Changes to a minibinder against RecX

The target was the regulatory protein RecX from an Omnitrophica bacterium.

Target sequence: MKTAADDGERSRTMLQAKSEALKLLAVRPRSVRELEERLRRKKHAQAVILQVVEELKRQGLLDDEKFAKLYAHSRIYTKPVSKKKIEEDLKRKGVSGDIAQKTLVSFGEDEKARARELILRRFEKMTGISDEKKKMRLYGFLKRRGFGSEVIFGVLGELFQGVEAFE

Starting binder sequence: MFEEIIAFLIMKSMDLAIKIIDILDESYQEYKKKNGKFDKKVYRKLKKLVIKFHKKVSKATKKAVKKIEKELKKSK

The predicted pose of the binder on its target:
Amino acid sequence: MKTAADDGERSRTMLQAKSEALKLLAVRPRSVRELEERLRRKKHAQAVILQVVEELKRQGLLDDEKFAKLYAHSRIYTKPVSKKKIEEDLKRKGVSGDIAQKTLVSFGEDEKARARELILRRFEKMTGISDEKKKMRLYGFLKRRGFGSEVIFGVLGELFQGVEAFE
Amino acid sequence: MFEEIIAFLIMKSMDLAIKIIDILDESYQEYKKKNGKFDKKVYRKLKKLVIKFHKKVSKATKKAVKKIEKELKKSK
Repeated sequence: MKTAADDGERSRTMLQAKSEALKLLAVRPRSVRELEERLRRKKHAQAVILQVVEELKRQGLLDDEKFAKLYAHSRIYTKPVSKKKIEEDLKRKGVSGDIAQKTLVSFGEDEKARARELILRRFEKMTGISDEKKKMRLYGFLKRRGFGSEVIFGVLGELFQGVEAFE
Repeated sequence: MFEEIIAFLIMKSMDLAIKIIDILDESYQEYKKKNGKFDKKVYRKLKKLVIKFHKKVSKATKKAVKKIEKELKKSK
């Protein structure tokens, strides 16, 4: 079934799809799944998309492990959210669960410590507000950042059990 | 053509950012082991700076290549 004409047509089709893929990668790094979906929306055949993706991986222009690592560092250190939210974002972007978990394990901080660090200065600056209002505001803040209720309650319990509880 | 150059340089900038972050992680562990007083907060700010530089390099790369492309079209 394969002929010289089929190989020539496939080569031209691959060149066209690769050109469009490179335009997308010139904007920013992308996961494999994101690139595949964008090329599919541009009506490229699935077989051509798979071949372009494999070629771009060989060239080092697609790498889900590197993509996940930089994404996670950006979210944790420049605009912090919970590790769970980062994992969900990576999976939504098509990164495998194994790569997402491997990436997040490398950070070495537990979720409760991250949540505490995120709100500590905010808590210290809250004056003239009842403890109940402080708890509500901090709970909402951490919830919007993707922390689970058990983590939030643990952090808030520690903050509000402070000197008063032991003096 | 120009897209491939941009994509390549952006990926190399990403590789560099990851390597610098790995060096910062190793340096933090070395200082921690030697009972250093290195502030964890400063360490995190350095990582944030590296990520910001990668984004700026990516933007500057796109701008520079686009300028070269325009100059080549003028030369006909």

All structures were computed, and every statement about binding is a prediction drawn from a modelled interface, not a measurement.

The first mutant changed A to K at position 7, in the binder's first helix, and was predicted to roughly tie on binding with the starting design, which remained the baseline. The alanine had rested against target L25. In a shifted pose, the lysine reached target L22, Q59 and L61 and hydrogen-bonded to Q59, but lay near the target's positive K18. Binder E3 gained a salt bridge to K18 while losing target L22, K23 and A26. Gains and costs may have cancelled.

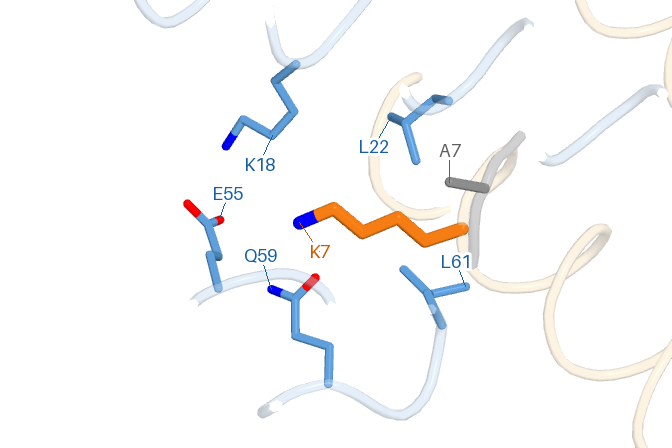
A to K at position 7 near target K18, L22, Q59 and L61, with the old binder laid onto the new pose, the old side chain gray, the new one orange and target residues blue. These views use one predicted model apiece and draw its polar contacts as dashes; the discussion ignores those that don't recur across predictions.

As a result of I to M at position 10, I to T at 18 and K to R at 48, predicted affinity decreased. Binder M10 added target A26 and R28 to its contact with P29, but binder M11 lost P29. The smaller, polar T18 traded target K66 for L70, and R48 moved from target T78 to Y77. No single cause stood out, and all three changes were dropped.

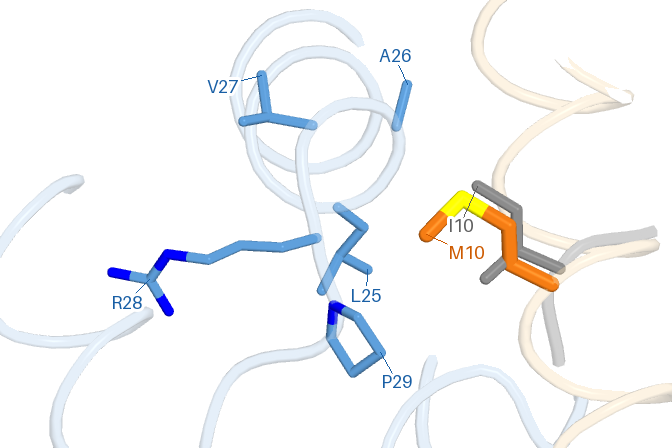
I to M at position 10 beside target A26, R28 and P29.

Changing I to M at position 6, M to N at 11, D to Y at 22 and I to L at 51 greatly destabilized the modelled complex. The binder could not be placed reliably, so only the old contacts offered clues. I6 had touched target A26, M11 had covered P29 and L61, and I51, in the second helix, had rested on H73, S74 and T78. Tyrosine could not have kept binder D22's salt bridge with target K69.

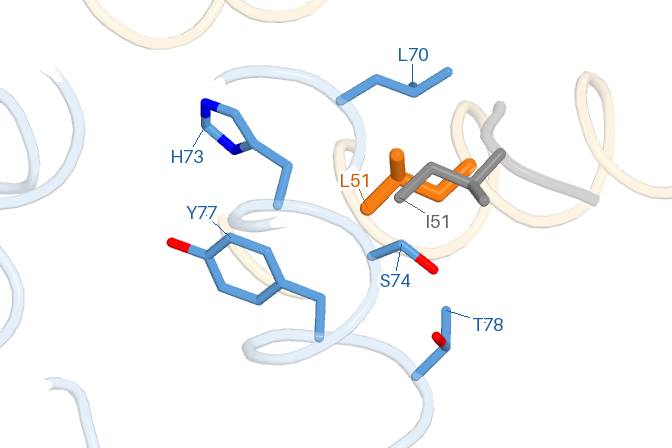
I to L at position 51 with target H73, S74 and T78.

Against the baseline, I to R at position 6, D to P at 25, K to N at 40 and I to V at 51 were predicted to lose heavily on binding. Again no dependable pose emerged. Binder D25 had only grazed target H73, but proline there may have disrupted the first helix. The mutant also removed binder K40's salt-bridging charge opposite target E109 and altered two hydrophobic contacts.

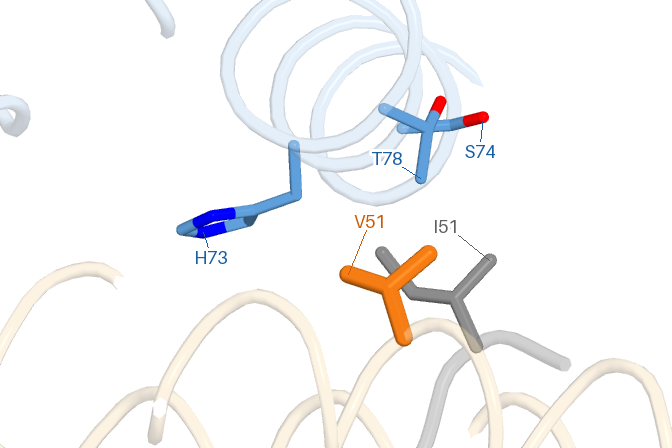
I to V at position 51 with target H73, S74 and T78.

With A to K at position 7, M to Q at 14, G to I at 36 and S to N at 58, predicted affinity increased, and this mutant became the baseline. The pose shifted, bringing binder K7 against target L22 and L61, I10 against L22, and E3 into a salt bridge with K18. Binder Q14 kept target P29 and L70 but let go of K66. N58 brushed the target from A26 to P29, where serine had made no steady contact, while loop position 36 stayed clear. Since the lysine alone had tied, the gain probably needed at least one other change.

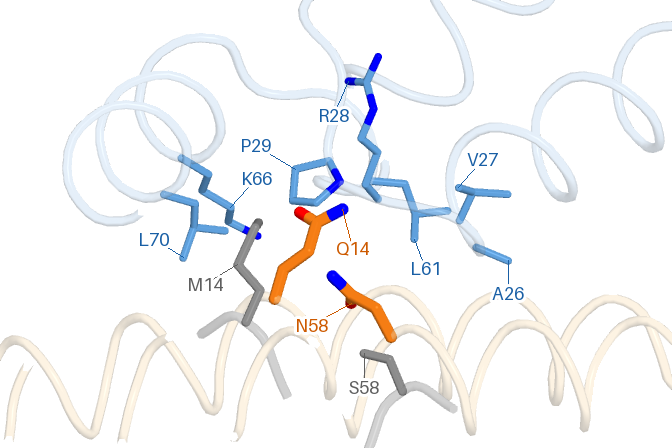
M to Q at position 14 and S to N at 58, with target A26 through P29, L61, K66 and L70.

The outcome of D to Y at position 22, K to A at 48, H to R at 54 and N to S at 58 was a far less stable predicted complex, with no trustworthy pose. Binder D22 and K48 had formed salt bridges with target K69 and E117, and neither replacement could do so. Binder H54 had fitted against target P29 and L70, a nonpolar patch that may not suit arginine, and N58 returned to the starting serine.

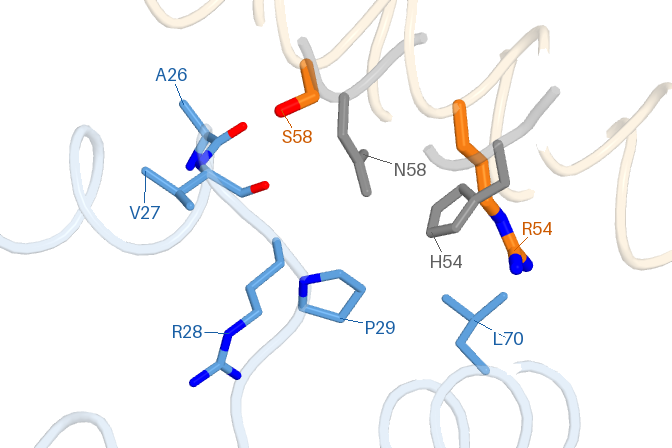
H to R at position 54 and N to S at 58, laid onto the earlier design's pose near target A26 through P29 and L70.

Compared with the baseline, I to V at position 6, K to V at 7, K to E at 48 and E to N at 69 were expected to bind far more weakly. Binder V7 kept target L22 and L61 without the charge clash, but V6 and N69 lost touch with target L22 and K23, respectively. Binder E48 stayed on target Y77 and lost the bridge to E117. Reversing a charge near that acidic residue plausibly hurt, though the change was not isolated.

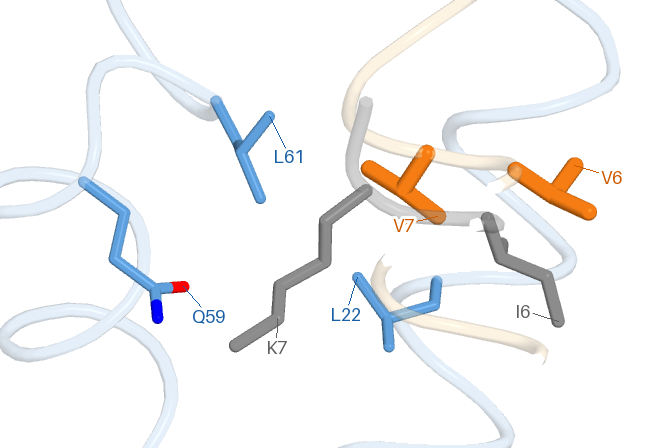
K to V at position 7 and I to V at 6, near target L22, Q59 and L61.

As a result of N to E at position 58 alone, predicted affinity fell. The asparagine had lightly touched target A26 through P29. The glutamate leaned on R28 without forming a salt bridge, and binder H54 lost target L70. A small neutral side chain appeared to suit this spot better than a longer, charged one.

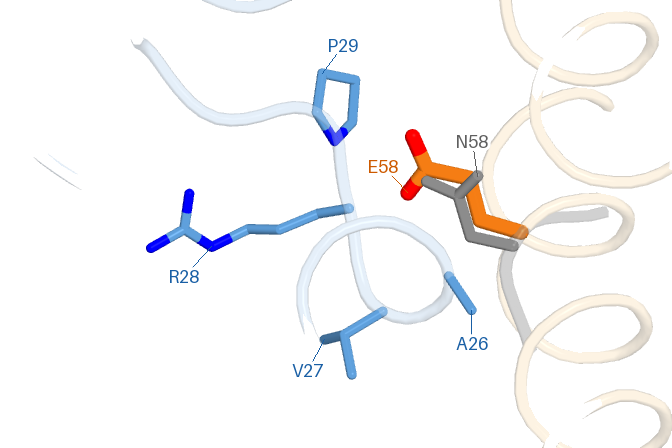
N to E at position 58 beside target A26, V27, R28 and P29.

Changing only I to K at position 18 destabilized the modelled complex. The isoleucine had nestled among target K66, K69 and L70, whereas the lysine retained only K66. Binder D25 gained a bridge to target K69, but binder K48 lost its bridge to E117. This site probably favored a nonpolar group against the leucine and the lysines' carbon stems over a third positive charge.

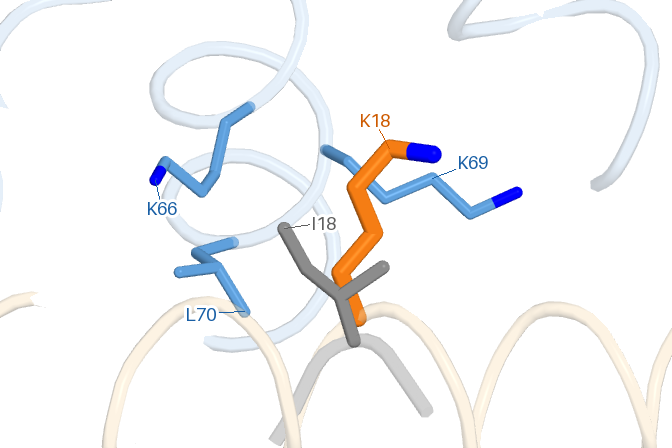
I to K at position 18 with target K66, K69 and L70.

Against the baseline, K to Y at position 7, Y to H at 43, R to K at 44 and I to Q at 51 lost badly on predicted binding, leaving the pose uncertain. Binder K7 had lain on target L22 and L61, Y43 had skimmed Y77 and D110, and R44 had bridged to E117. Glutamine made binder position 51 polar where isoleucine had covered target H73, S74 and T78. The loss could not be assigned among them.

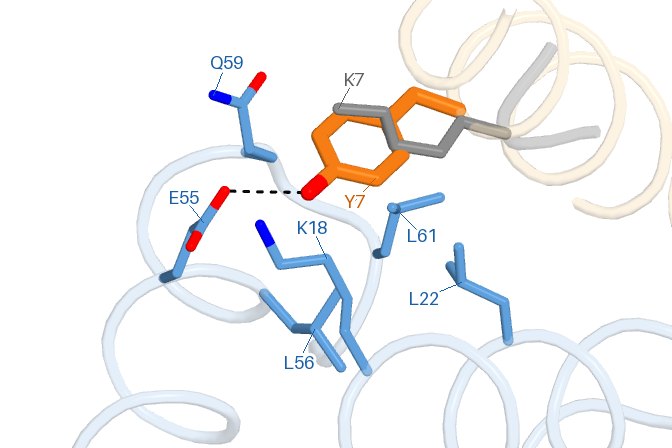
K to Y at position 7 near target K18, L22, Q59 and L61.

Following K to H at position 7, H to Q at 54, K to D at 55 and E to T at 69, computed affinity dropped sharply. Binder H7 kept target L22 and L61 and hydrogen-bonded to Q59. Along the second helix, however, Q54 lost target P29 and only grazed L70, D55 and T69 made no steady contact, and K47 lost its hydrogen bond to target H73. That loosening was the likelier cause.

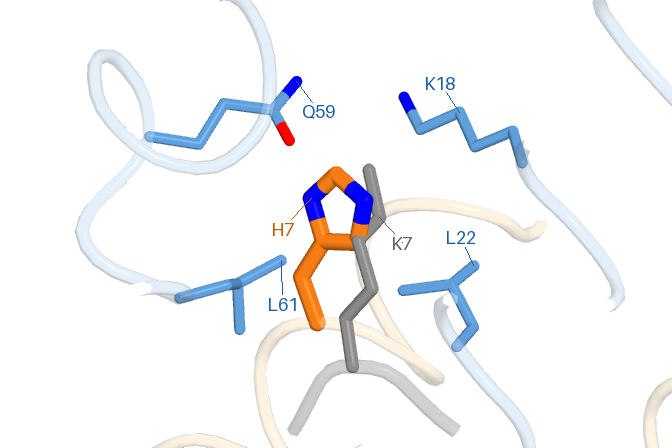
K to H at position 7 with target K18, L22, Q59 and L61.

The outcome of M to E at position 11, I to Q at 18 and N to E at 58 was a strongly destabilized complex in the prediction, with no reliable placement. The mutant gave up nonpolar contacts from binder M11 to target G60 and L61, and from binder I18 to target K66, K69 and L70. The glutamate at 58, already unfavorable alone, probably contributed.

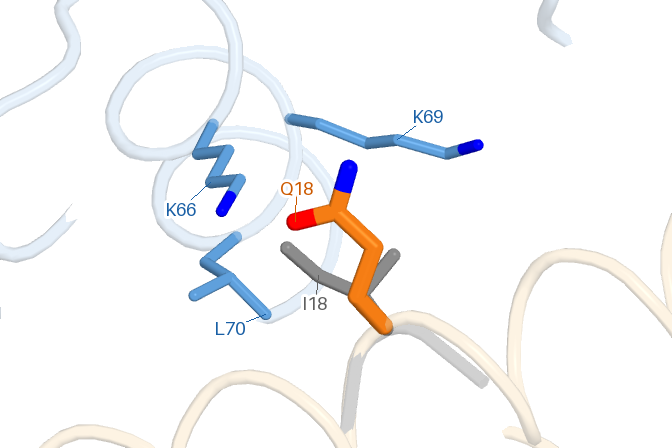
I to Q at position 18 near target K66, K69 and L70.

Against the baseline, M to R at position 11 was predicted to win on binding, and it was carried forward. Methionine had rested on target G60 and L61, whereas arginine hydrogen-bonded to the backbone of target Q59. A long donor may suit this helix end, where backbone carbonyls are often exposed. The gain came despite binder K48, H54 and V65 losing contacts with target E117, L70 and A26, respectively.

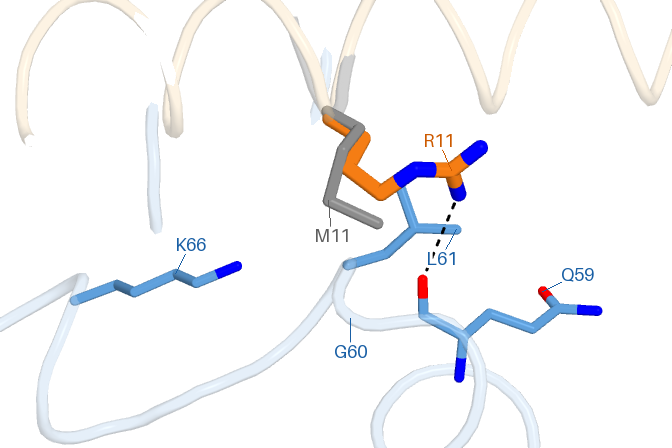
M to R at position 11 with target Q59, G60, L61 and K66.

As a result of I to V at position 18, K to L at 47 and K to T at 62, predicted affinity rose, giving a new baseline. Binder V18 stayed nonpolar against target K66 and L70, while binder D22 settled against K69. L47 gave up a hydrogen bond to target H73 but still lay against the rings of H73 and Y77, and binder D25 now bonded to H73. T62 hydrogen-bonded to the backbone of target A26 and V27, where lysine had only leaned on V27. The credit belonged to the set.

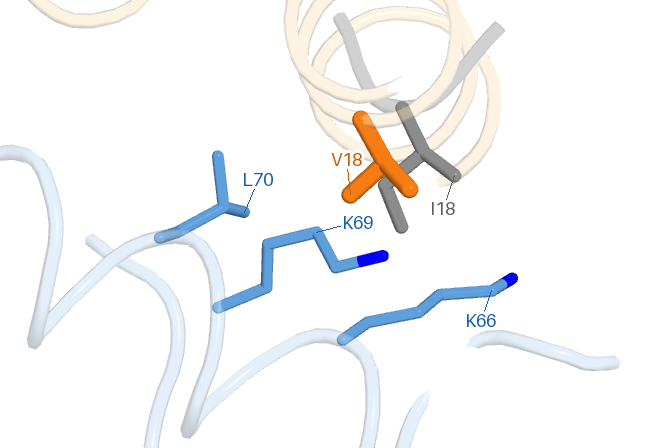
I to V at position 18 with target K66, K69 and L70.

Changing E to K at position 3, Q to V at 14, K to Q at 32 and E to L at 69 made the modelled complex less stable. Salt bridges from binder positions 3, 32 and 69 to target K18, D110 and K23, respectively, disappeared, and V14 traded target P29 for K66. Lost charge pairing was a plausible explanation, and the baseline stood.

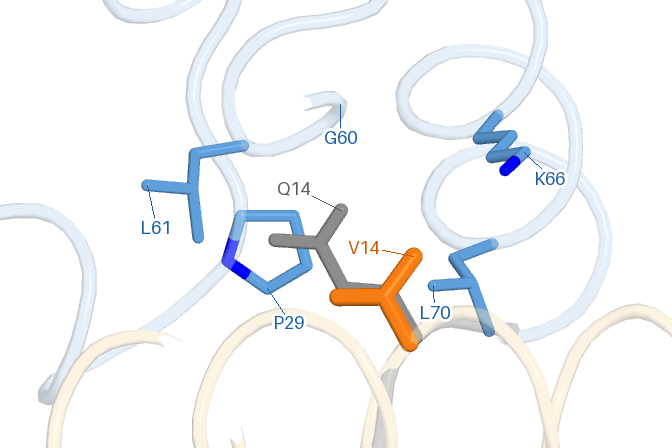
Q to V at position 14 near target P29, K66 and L70.

Against the baseline, K to D at position 37 roughly tied on predicted binding and was not kept. Neither side chain in this binder loop touched the target steadily. Binder R44 and K55 lost contacts with target E109 and S74, with little apparent effect.

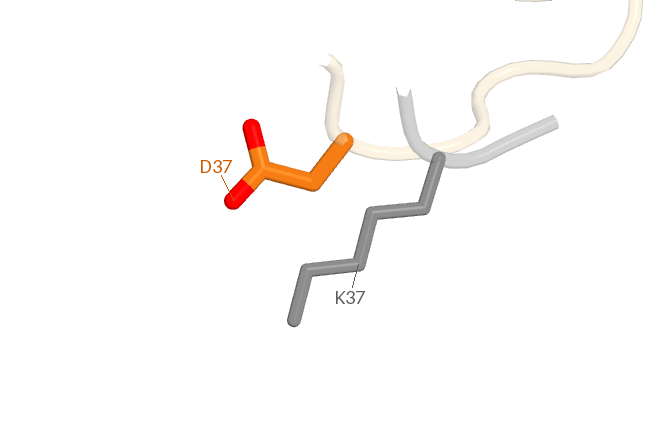
K to D at position 37, with no target residue close enough to be drawn.

The best design overall carried K7, R11, Q14, V18, I36, L47, N58 and T62. It had a confidently modelled interface and was predicted to bind far better than the start.

Final binder sequence: MFEEIIKFLIRKSQDLAVKIIDILDESYQEYKKKNIKFDKKVYRKLLKLVIKFHKKVNKATTKAVKKIEKELKKSK

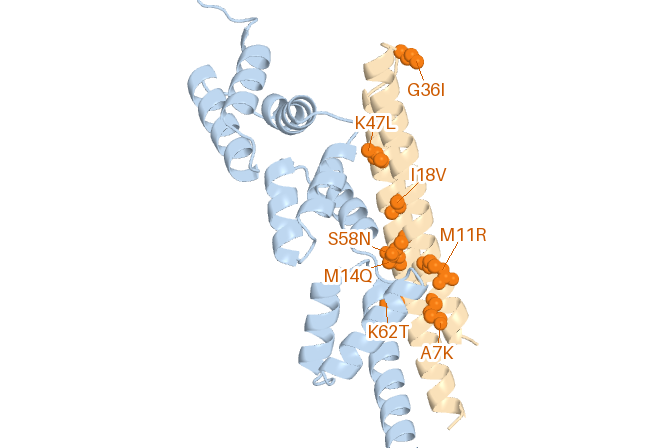
The whole final complex, with the target pale blue, the binder pale orange and side chains that differ from the start as orange spheres.

The predictions favored a nonpolar center, with binder I10 against target L22, L25, A26 and L61, a branched residue at 18 against K66 and L70, and L47 and I51 around H73 and Y77. They also favored hydrogen bonds to the target backbone, from binder R11 to Q59 and from T62 to A26 and V27, with neutral asparagine at 58 nearby. Complementary charges surrounded these contacts: binder E3, D15, D22 and E69 paired with target K18, K66, K69 and K23, and binder K32 and R44 faced the acidic E109, D110 and E117.

The clearest changes to avoid, each unfavorable alone in the predictions, were lysine at binder position 18 and glutamate at 58. Every mutant that replaced binder D22, K48, I51, H54 or E69 also fared worse, but always with other changes, so those residues are worth keeping without being shown essential.